Mutating an antibody Fv against a Caudoviricetes regulatory protein

The starting design is an antibody Fv that sits across a short loop and the neighbouring helices of its target, a regulatory protein from an unclassified Caudoviricetes virus. None of the binders described here has been made or assayed, so all structures and binding effects are predictions.

Target sequence: MPRLAKSKEDKQRQSLVDAIDLYMIGKIRSGADSRTAARSLGIPYSTLNKRRQNPGSFTLREIQFIANVLNVSVPSLLGEKD

Starting design: VH: EVQLVESGGGLVQPKGSLKLSCAASGFTFSDFSMNWVRQAPGKGLEWVARILNKDNNYVTYYADSVKDRFTISRDDSQSMLYLQMNNLKTEDTAMYYCVRGGFDYWGQGTSVTVSS VL: DIQMTQSPASLSASVGETVTITCRASGNIDNSVAWFQQKQGKSPQLLVYNAFTFADGVPSRFSGSGSGTQYSLKINSLQPEDFGSYYCQHNFDPPTTFGGGTKLEIK

Backbone model:
Amino acid sequence: MPRLAKSKEDKQRQSLVDAIDLYMIGKIRSGADSRTAARSLGIPYSTLNKRRQNPGSFTLREIQFIANVLNVSVPSLLGEKD
Amino acid sequence: EVQLVESGGGLVQPKGSLKLSCAASGFTFSDFSMNWVRQAPGKGLEWVARILNKDNNYVTYYADSVKDRFTISRDDSQSMLYLQMNNLKTEDTAMYYCVRGGFDYWGQGTSVTVSS
Amino acid sequence: DIQMTQSPASLSASVGETVTITCRASGNIDNSVAWFQQKQGKSPQLLVYNAFTFADGVPSRFSGSGSGTQYSLKINSLQPEDFGSYYCQHNFDPPTTFGGGTKLEIK
Repeated sequence: MPRLAKSKEDKQRQSLVDAIDLYMIGKIRSGADSRTAARSLGIPYSTLNKRRQNPGSFTLREIQFIANVLNVSVPSLLGEKD
Repeated sequence: EVQLVESGGGLVQPKGSLKLSCAASGFTFSDFSMNWVRQAPGKGLEWVARILNKDNNYVTYYADSVKDRFTISRDDSQSMLYLQMNNLKTEDTAMYYCVRGGFDYWGQGTSVTVSS
Repeated sequence: DIQMTQSPASLSASVGETVTITCRASGNIDNSVAWFQQKQGKSPQLLVYNAFTFADGVPSRFSGSGSGTQYSLKINSLQPEDFGSYYCQHNFDPPTTFGGGTKLEIK
């Protein structure tokens, strides 16, 4: 299986998933159930999990809402210029 | 160190009432949801109730077996969790544990025996 | 409400053996499962949450696996301190019910 260097899009997608994972872990540790934690990101939990498996499927609206909840800019959420 | 210390257990007759308390220390209590979990003698664990933190408007949840009889509440200024138990039944006999939201810290439990 | 069916109810094993405990959820819980150990006369302790994530201080001989509705806890190379009862619990949404438990006894 040929392996190429990660694209800019691959790095952005991984940055988004990593930020979501960290947020979710924090909410679970503070005592949210998984559905409540995902709802705080504006996305149903099953949908969030589908998005995380294919991050290119996140809508712009979803990304903007997540960035607002995490109190970061959209570029920062995608791993740009921190 | 995180500590959860339950109190208020005891022997009570059926249809009686009892209020359990849990004193929390070693963490920012208001950041966490809190739970009560019980374990009847020789039996498994049963989740009883949850109260969410301030940021989630203190929403409460109950197991069906205790709904309308038990009331979970909290006092963030005193770092206290409570369980008001009304109309007690013999099947409520158990060790009652105070449990921090992520289930990562459990108290030692307080014993409740409902017997005539 | 989601129910957790845990098996086996009891298990005998020797120090050094590897054991697996299984839980089945009545609906898809999307990895929202935790595992607990309870030693005789003690409070339960969290081992694993979100199916695969270790709680602080948990030995690496414990591991979680599974997906969808079926999840397992594996304990490699059992130590004397591993004997006790084990419980799974879902955290998908309230009520966040426990499995019936597995008593792990020394053979």

Binder residues carry the prefix HC (heavy chain) or LC (light chain), and unprefixed residues belong to the target. Numbering is sequential along each chain.

On the heavy-chain side, HC G102 and HC S33 form backbone hydrogen bonds with R29 and S30, respectively. HC S33 also engages G31, HC F32 rests on S30, and HC R50 forms a salt bridge with D33. The light chain continues along this stretch, with LC N91 and LC F92 bonding through their backbones to S34 and R35. LC D56 pairs with R29 and LC D93 with R35, while CDR-L1 reaches Y45. Each round mutates the current lead, the best design up to that point.

Round 1. HC L52->N + LC T96->R changes two residues with no stable target contact. Introducing the pair raises predicted affinity, and the variant becomes the current lead. LC R96 hydrogen-bonds to the backbone of G31 and A32, while HC N52 makes no lasting contact. HC R50 replaces HC S33 in bonding to G31, and HC D104 gains a salt bridge with R29. Arginine plausibly suits the loop's exposed carbonyls, although neither mutation is tried alone.

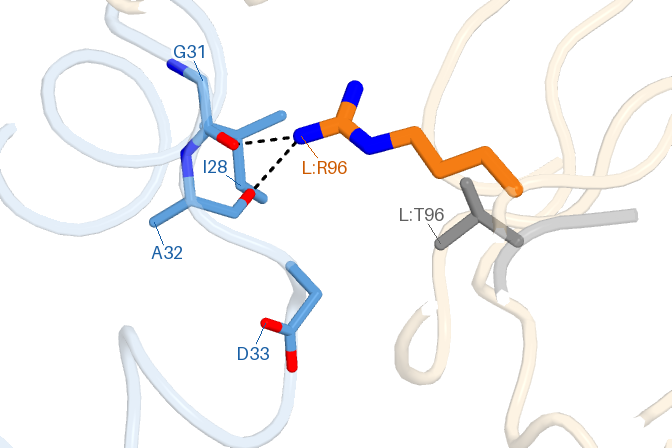
LC T96->R beside I28, G31, A32 and D33, with the old side chain gray, the new one orange and target residues blue. The close-ups each come from a single predicted structure, whose polar contacts are dashed; the text follows the consensus of the predictions, so the two can differ.

Round 2. HC K54->E reverses the charge of a CDR-H2 residue that does not engage the target. It is likely neutral for binding, and the current lead stands. The glutamate also finds no partner, which probably explains why the charge matters so little.

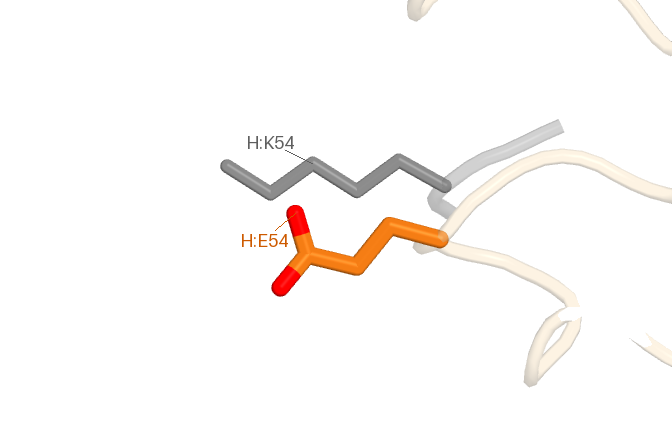
HC K54->E, with no target residue near enough to draw.

Round 3. HC G101->I adds a branched side chain where CDR-H3 brushes I28, R29, S30 and G31. Under this mutation, predicted binding is far worse, and it is discarded. The variant cannot be placed reliably on the target. Glycine may allow a close approach or a backbone shape that isoleucine disturbs.

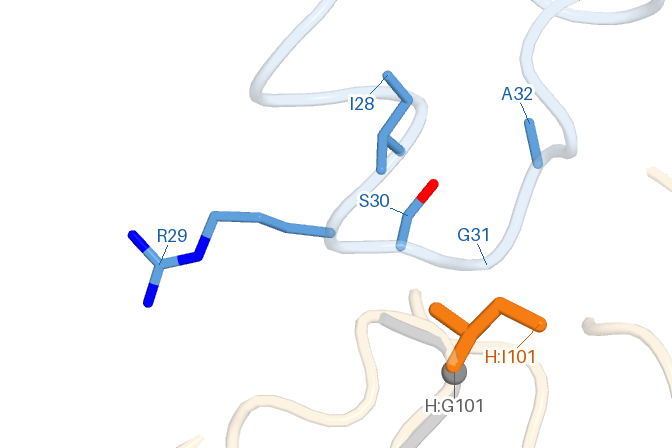
HC G101->I laid onto the earlier design's pose, beside I28 through A32.

Round 4. HC F32->L + LC R96->N replaces a ring lying against R29 and S30 and the arginine bonded to G31 and A32. Introducing both sharply lowers predicted affinity, so neither is kept. No dependable complex emerges. The smaller side chains may fall short of their partners, but the loss cannot be assigned to either one.

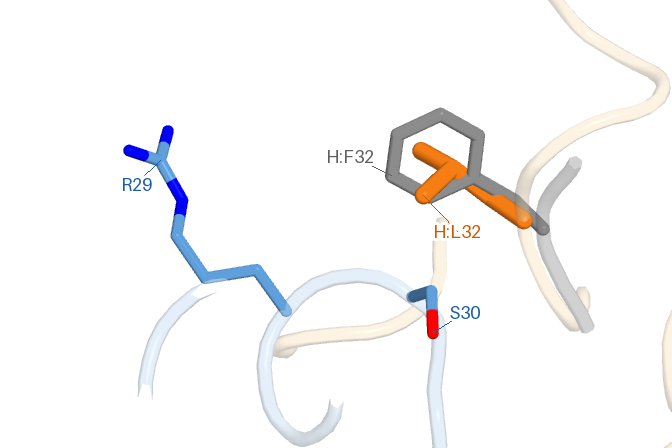
HC F32->L laid onto the earlier design's pose, beside R29 and S30.

Round 5. HC G101->H puts a polar ring in place of the glycine skimming I28 through G31. It is likely very detrimental to binding and is dropped. The binding mode is again uncertain. A similar result for two chemically different residues suggests a problem of space or backbone geometry.

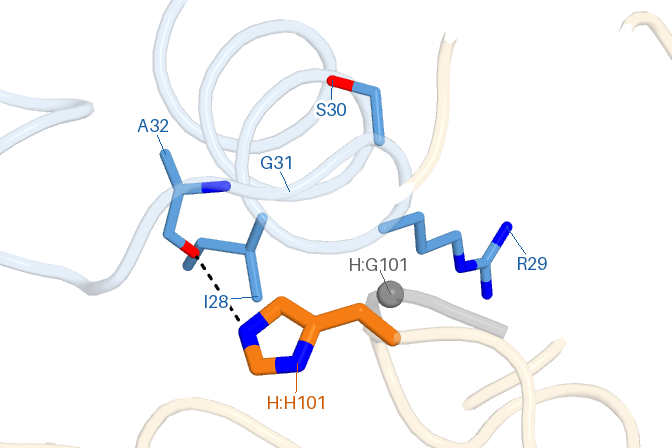
HC G101->H beside I28 through A32.

Round 6. LC D93->E lengthens an acid that lies against R35 and forms a salt bridge with it. Modelled binding is essentially unaffected, and the aspartate stays. Glutamate keeps the bridge without the packing, suggesting that either length can supply the charge.

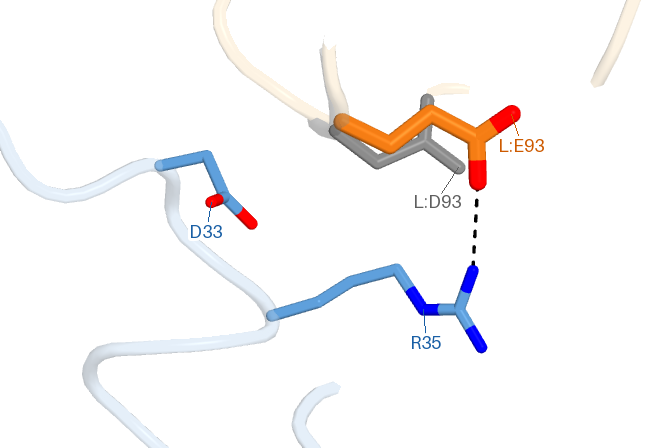
LC D93->E beside D33 and R35.

Round 7. HC G101->S + LC S32->L alters the glycine next to I28 through G31 and a serine hydrogen-bonded to S34 and Y45. Introducing the pair greatly lowers predicted affinity, and the current lead stands. With no trustworthy structure, new contacts are unknown. Leucine cannot make the hydroxyl's bonds, and even serine may crowd CDR-H3, so either could be responsible.

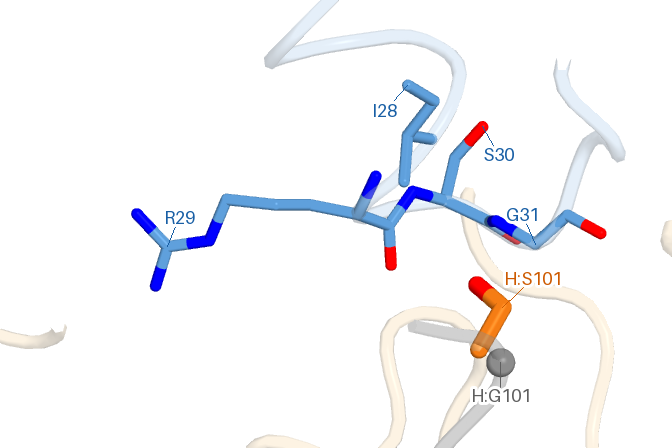
HC G101->S laid onto the earlier design's pose, beside I28 through G31.

Round 8. HC R100->Q removes a positive charge close to the similarly charged R29. It is likely neutral for binding and is not adopted. Glutamine makes no persistent contact. Any repulsion it relieves appears small, perhaps because nearby binder acids already offset it.

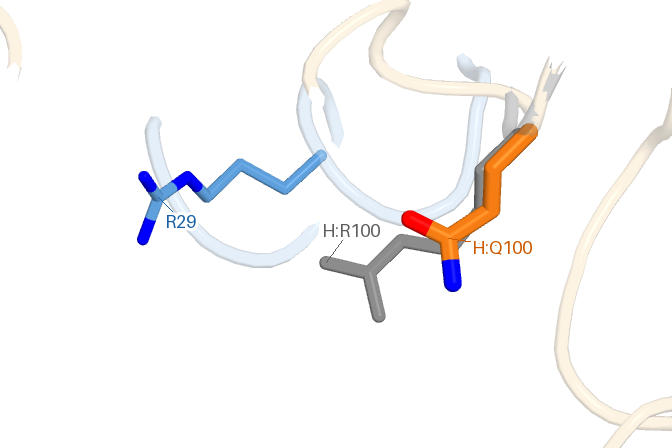
HC R100->Q beside R29.

Round 9. LC F92->I replaces a ring that contacts R35 and Y45, on a residue whose backbone bonds to R35. Under this mutation, predicted binding is better, giving a new current lead. Isoleucine preserves those interactions, while LC R96 loses its bond to G31 and LC D93 comes near the like-charged D33. The contacts do not explain the gain, though a compact side chain may fit more comfortably.

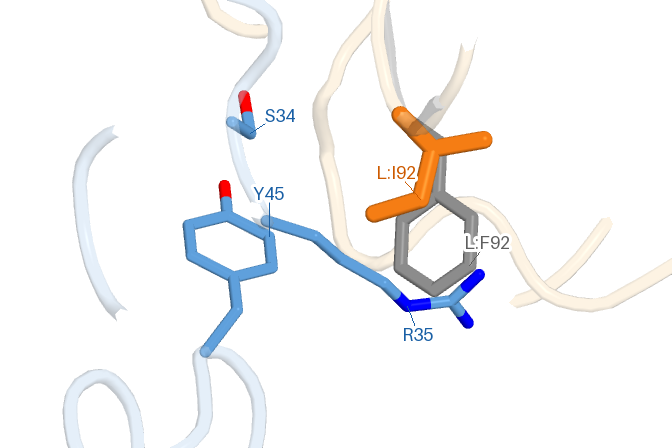
LC F92->I beside S34, R35 and Y45.

Round 10. LC Y49->V shrinks a framework residue that only grazes I25. Introducing it keeps predicted affinity about level, and the tyrosine is retained. Valine lightly touches I25 and I28, so neither residue seems to contribute much in this setting.

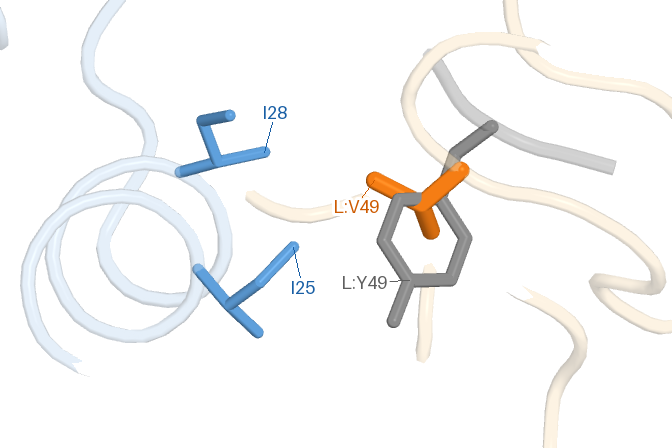
LC Y49->V beside I25 and I28.

Round 11. HC R50->K + LC D30->E changes an arginine bonded to the G31 backbone and an aspartate that meets Y45 through packing and its own backbone. The pair is likely beneficial for binding, and both mutations enter the current lead. These contacts survive, and LC E30 also lies against S46 and hydrogen-bonds to N49. Glutamate's longer reach is a plausible cause, but the lysine's share cannot be separated.

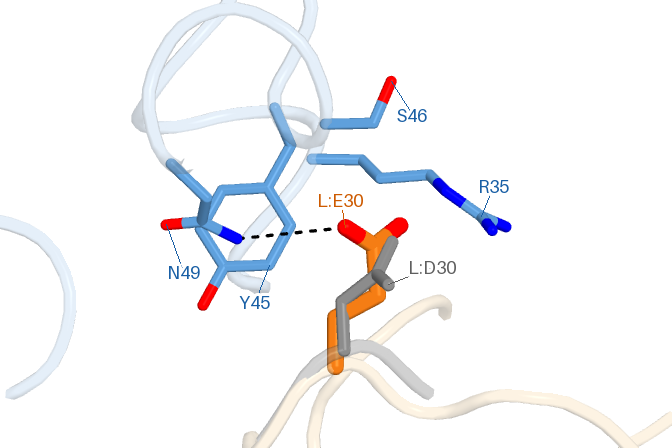
LC D30->E beside R35, Y45, S46 and N49.

Round 12. HC G101->W + LC N91->H replaces the glycine bordering I28 through G31 and an asparagine that bonds to A32 and S34 and rests on D33. Under the pair, computed binding is worse, and it is set aside. LC H91 contacts I28 and bonds to S34, and LC I92 and LC R96 gain hydrogen bonds. However, HC W101 only brushes the target, and R29 loses both HC F32 packing and the HC D104 salt bridge. Tryptophan may push the heavy chain away from R29. Why this variant retains a defined pose when those with smaller replacements do not is unclear.

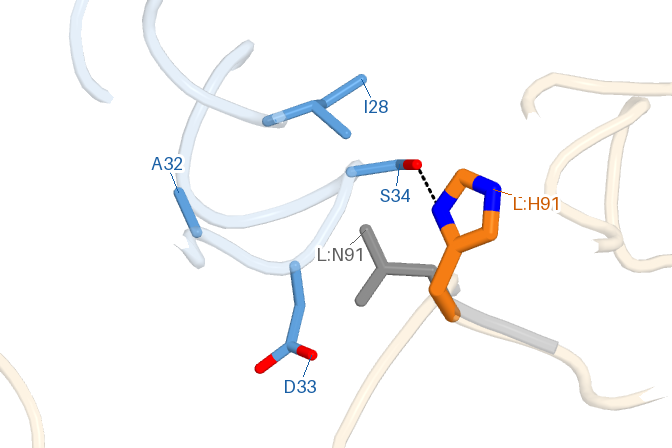
LC N91->H beside I28, A32, D33 and S34.

Round 13. HC D104->S removes an acid paired with R29. Introducing it leaves predicted affinity about the same, and the current lead is unchanged. Serine has no stable contact, and the backbone bond from HC G102 to R29 also disappears. These links seem dispensable, perhaps because water compensates for them.

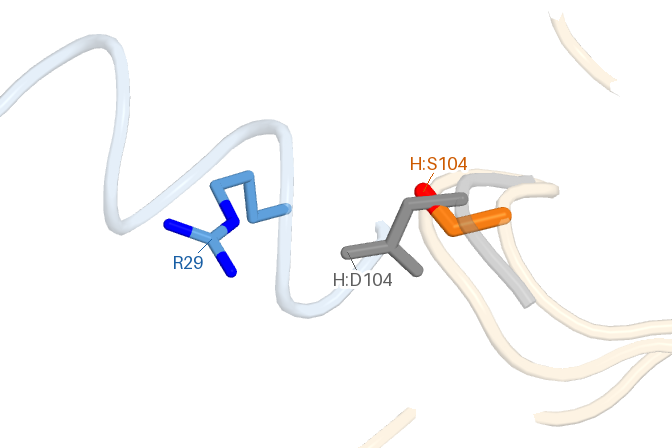
HC D104->S beside R29.

Round 14. LC P94->H replaces a proline resting on D33. It is likely neutral for binding and is not carried forward. Histidine scarcely reaches D33, while LC R96 gains a bond to the A32 backbone, so small changes may cancel.

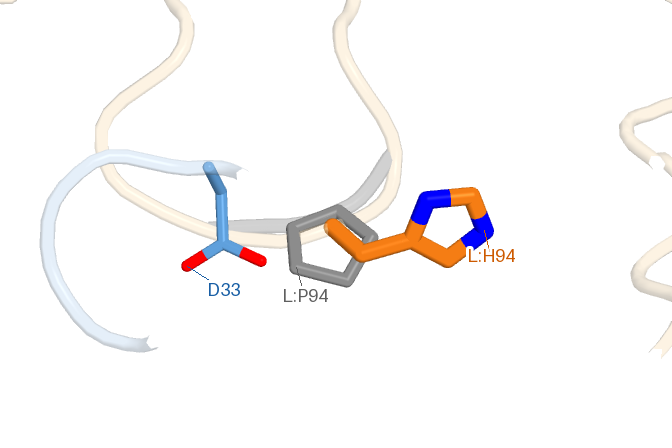
LC P94->H beside D33.

Round 15. HC F32->N + LC S32->M changes the ring covering R29 and S30 and the serine bonded to S34 and Y45. Under these mutations, predicted binding is far worse, and both are rejected. No reliable pose is found. Lost aromatic packing, excess bulk at a small polar site, or both could account for this.

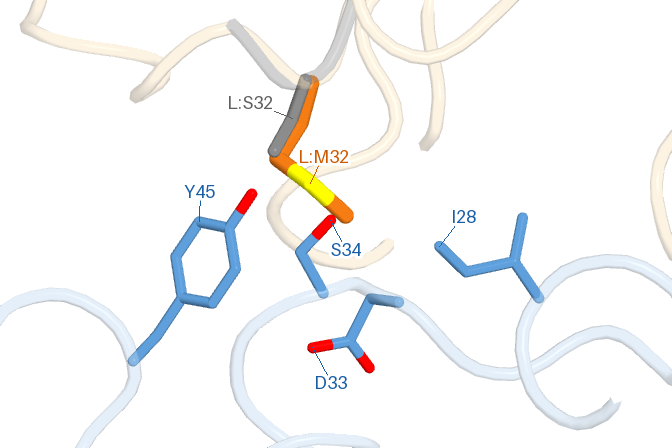
LC S32->M laid onto the earlier design's pose, beside I28, D33, S34 and Y45.

Round 16. LC N91->F substitutes an aromatic ring for the amide of the residue contacting A32, D33 and S34. Introducing it raises predicted affinity, and the variant becomes the current lead. Phenylalanine gives up A32 and D33, keeps the backbone bond to S34 and settles against I28. LC Y49 now leans on I28 and R29, and LC E30 gains a salt bridge with R35. Covering the hydrophobic I28 probably outweighs the lost polar contact.

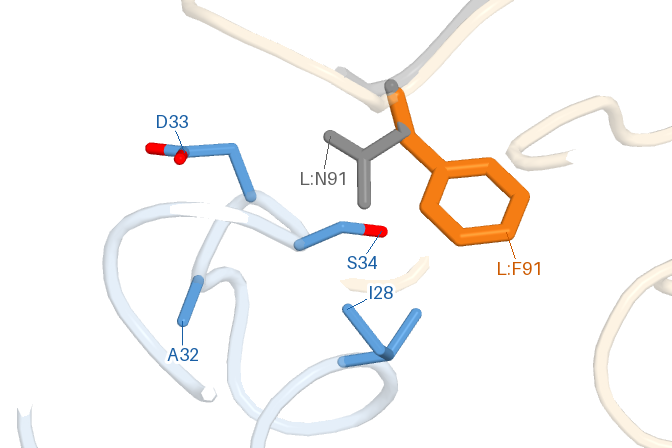
LC N91->F beside I28, A32, D33 and S34.

Round 17. LC F52->K places a charge where a CDR-L2 ring lies on M24 and I25. It is likely neutral for binding, and the phenylalanine remains. Lysine holds no contact, which suggests that this hydrophobic patch adds little.

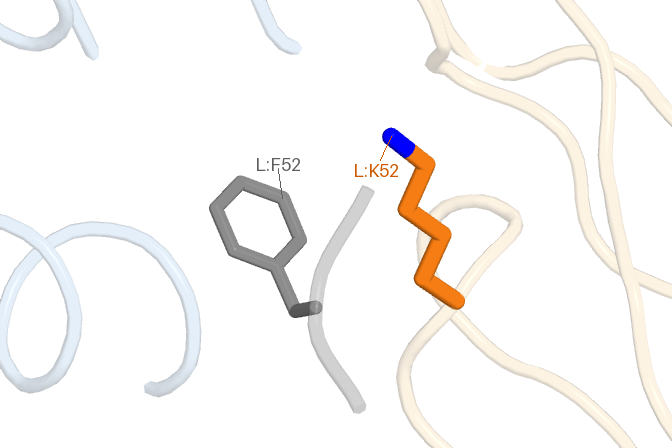
LC F52->K with the old binder laid onto the new pose and no target residue near enough to draw.

The best design overall is that of round 16, which is predicted to bind far better than the start and has a confidently modelled interface. It carries HC R50->K + HC L52->N + LC D30->E + LC N91->F + LC F92->I + LC T96->R.

Final design: VH: EVQLVESGGGLVQPKGSLKLSCAASGFTFSDFSMNWVRQAPGKGLEWVAKINNKDNNYVTYYADSVKDRFTISRDDSQSMLYLQMNNLKTEDTAMYYCVRGGFDYWGQGTSVTVSS VL: DIQMTQSPASLSASVGETVTITCRASGNIENSVAWFQQKQGKSPQLLVYNAFTFADGVPSRFSGSGSGTQYSLKINSLQPEDFGSYYCQHFIDPPRTFGGGTKLEIK

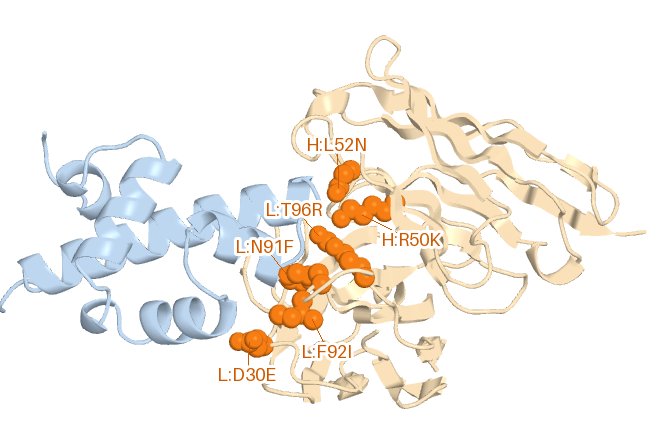
The final complex, with the target pale blue, the binder pale orange and side chains that differ from the start as orange spheres.

The predictions favor a binder that follows the target backbone from I28 to R35 with hydrogen bonds and packs against I28 and Y45. The clearest preferences, each isolated by a single mutation, are phenylalanine at LC 91 over I28 and a compact hydrophobic residue at LC 92 against R35 and Y45. Paired mutations give more tentative support for long basic donors at LC 96 and HC 50 facing the target loop, glutamate at LC 30, an aromatic ring at HC 32 and a small hydroxyl at LC 32. Either acid at LC 93 serves R35, while the changes tried at HC 54, HC 100, HC 104, LC 49, LC 52 and LC 94 make little difference. The predictions disfavor replacing glycine at HC 101, since every variant that does so fares worse, and they likewise disfavor each combination that removes HC F32 or LC S32.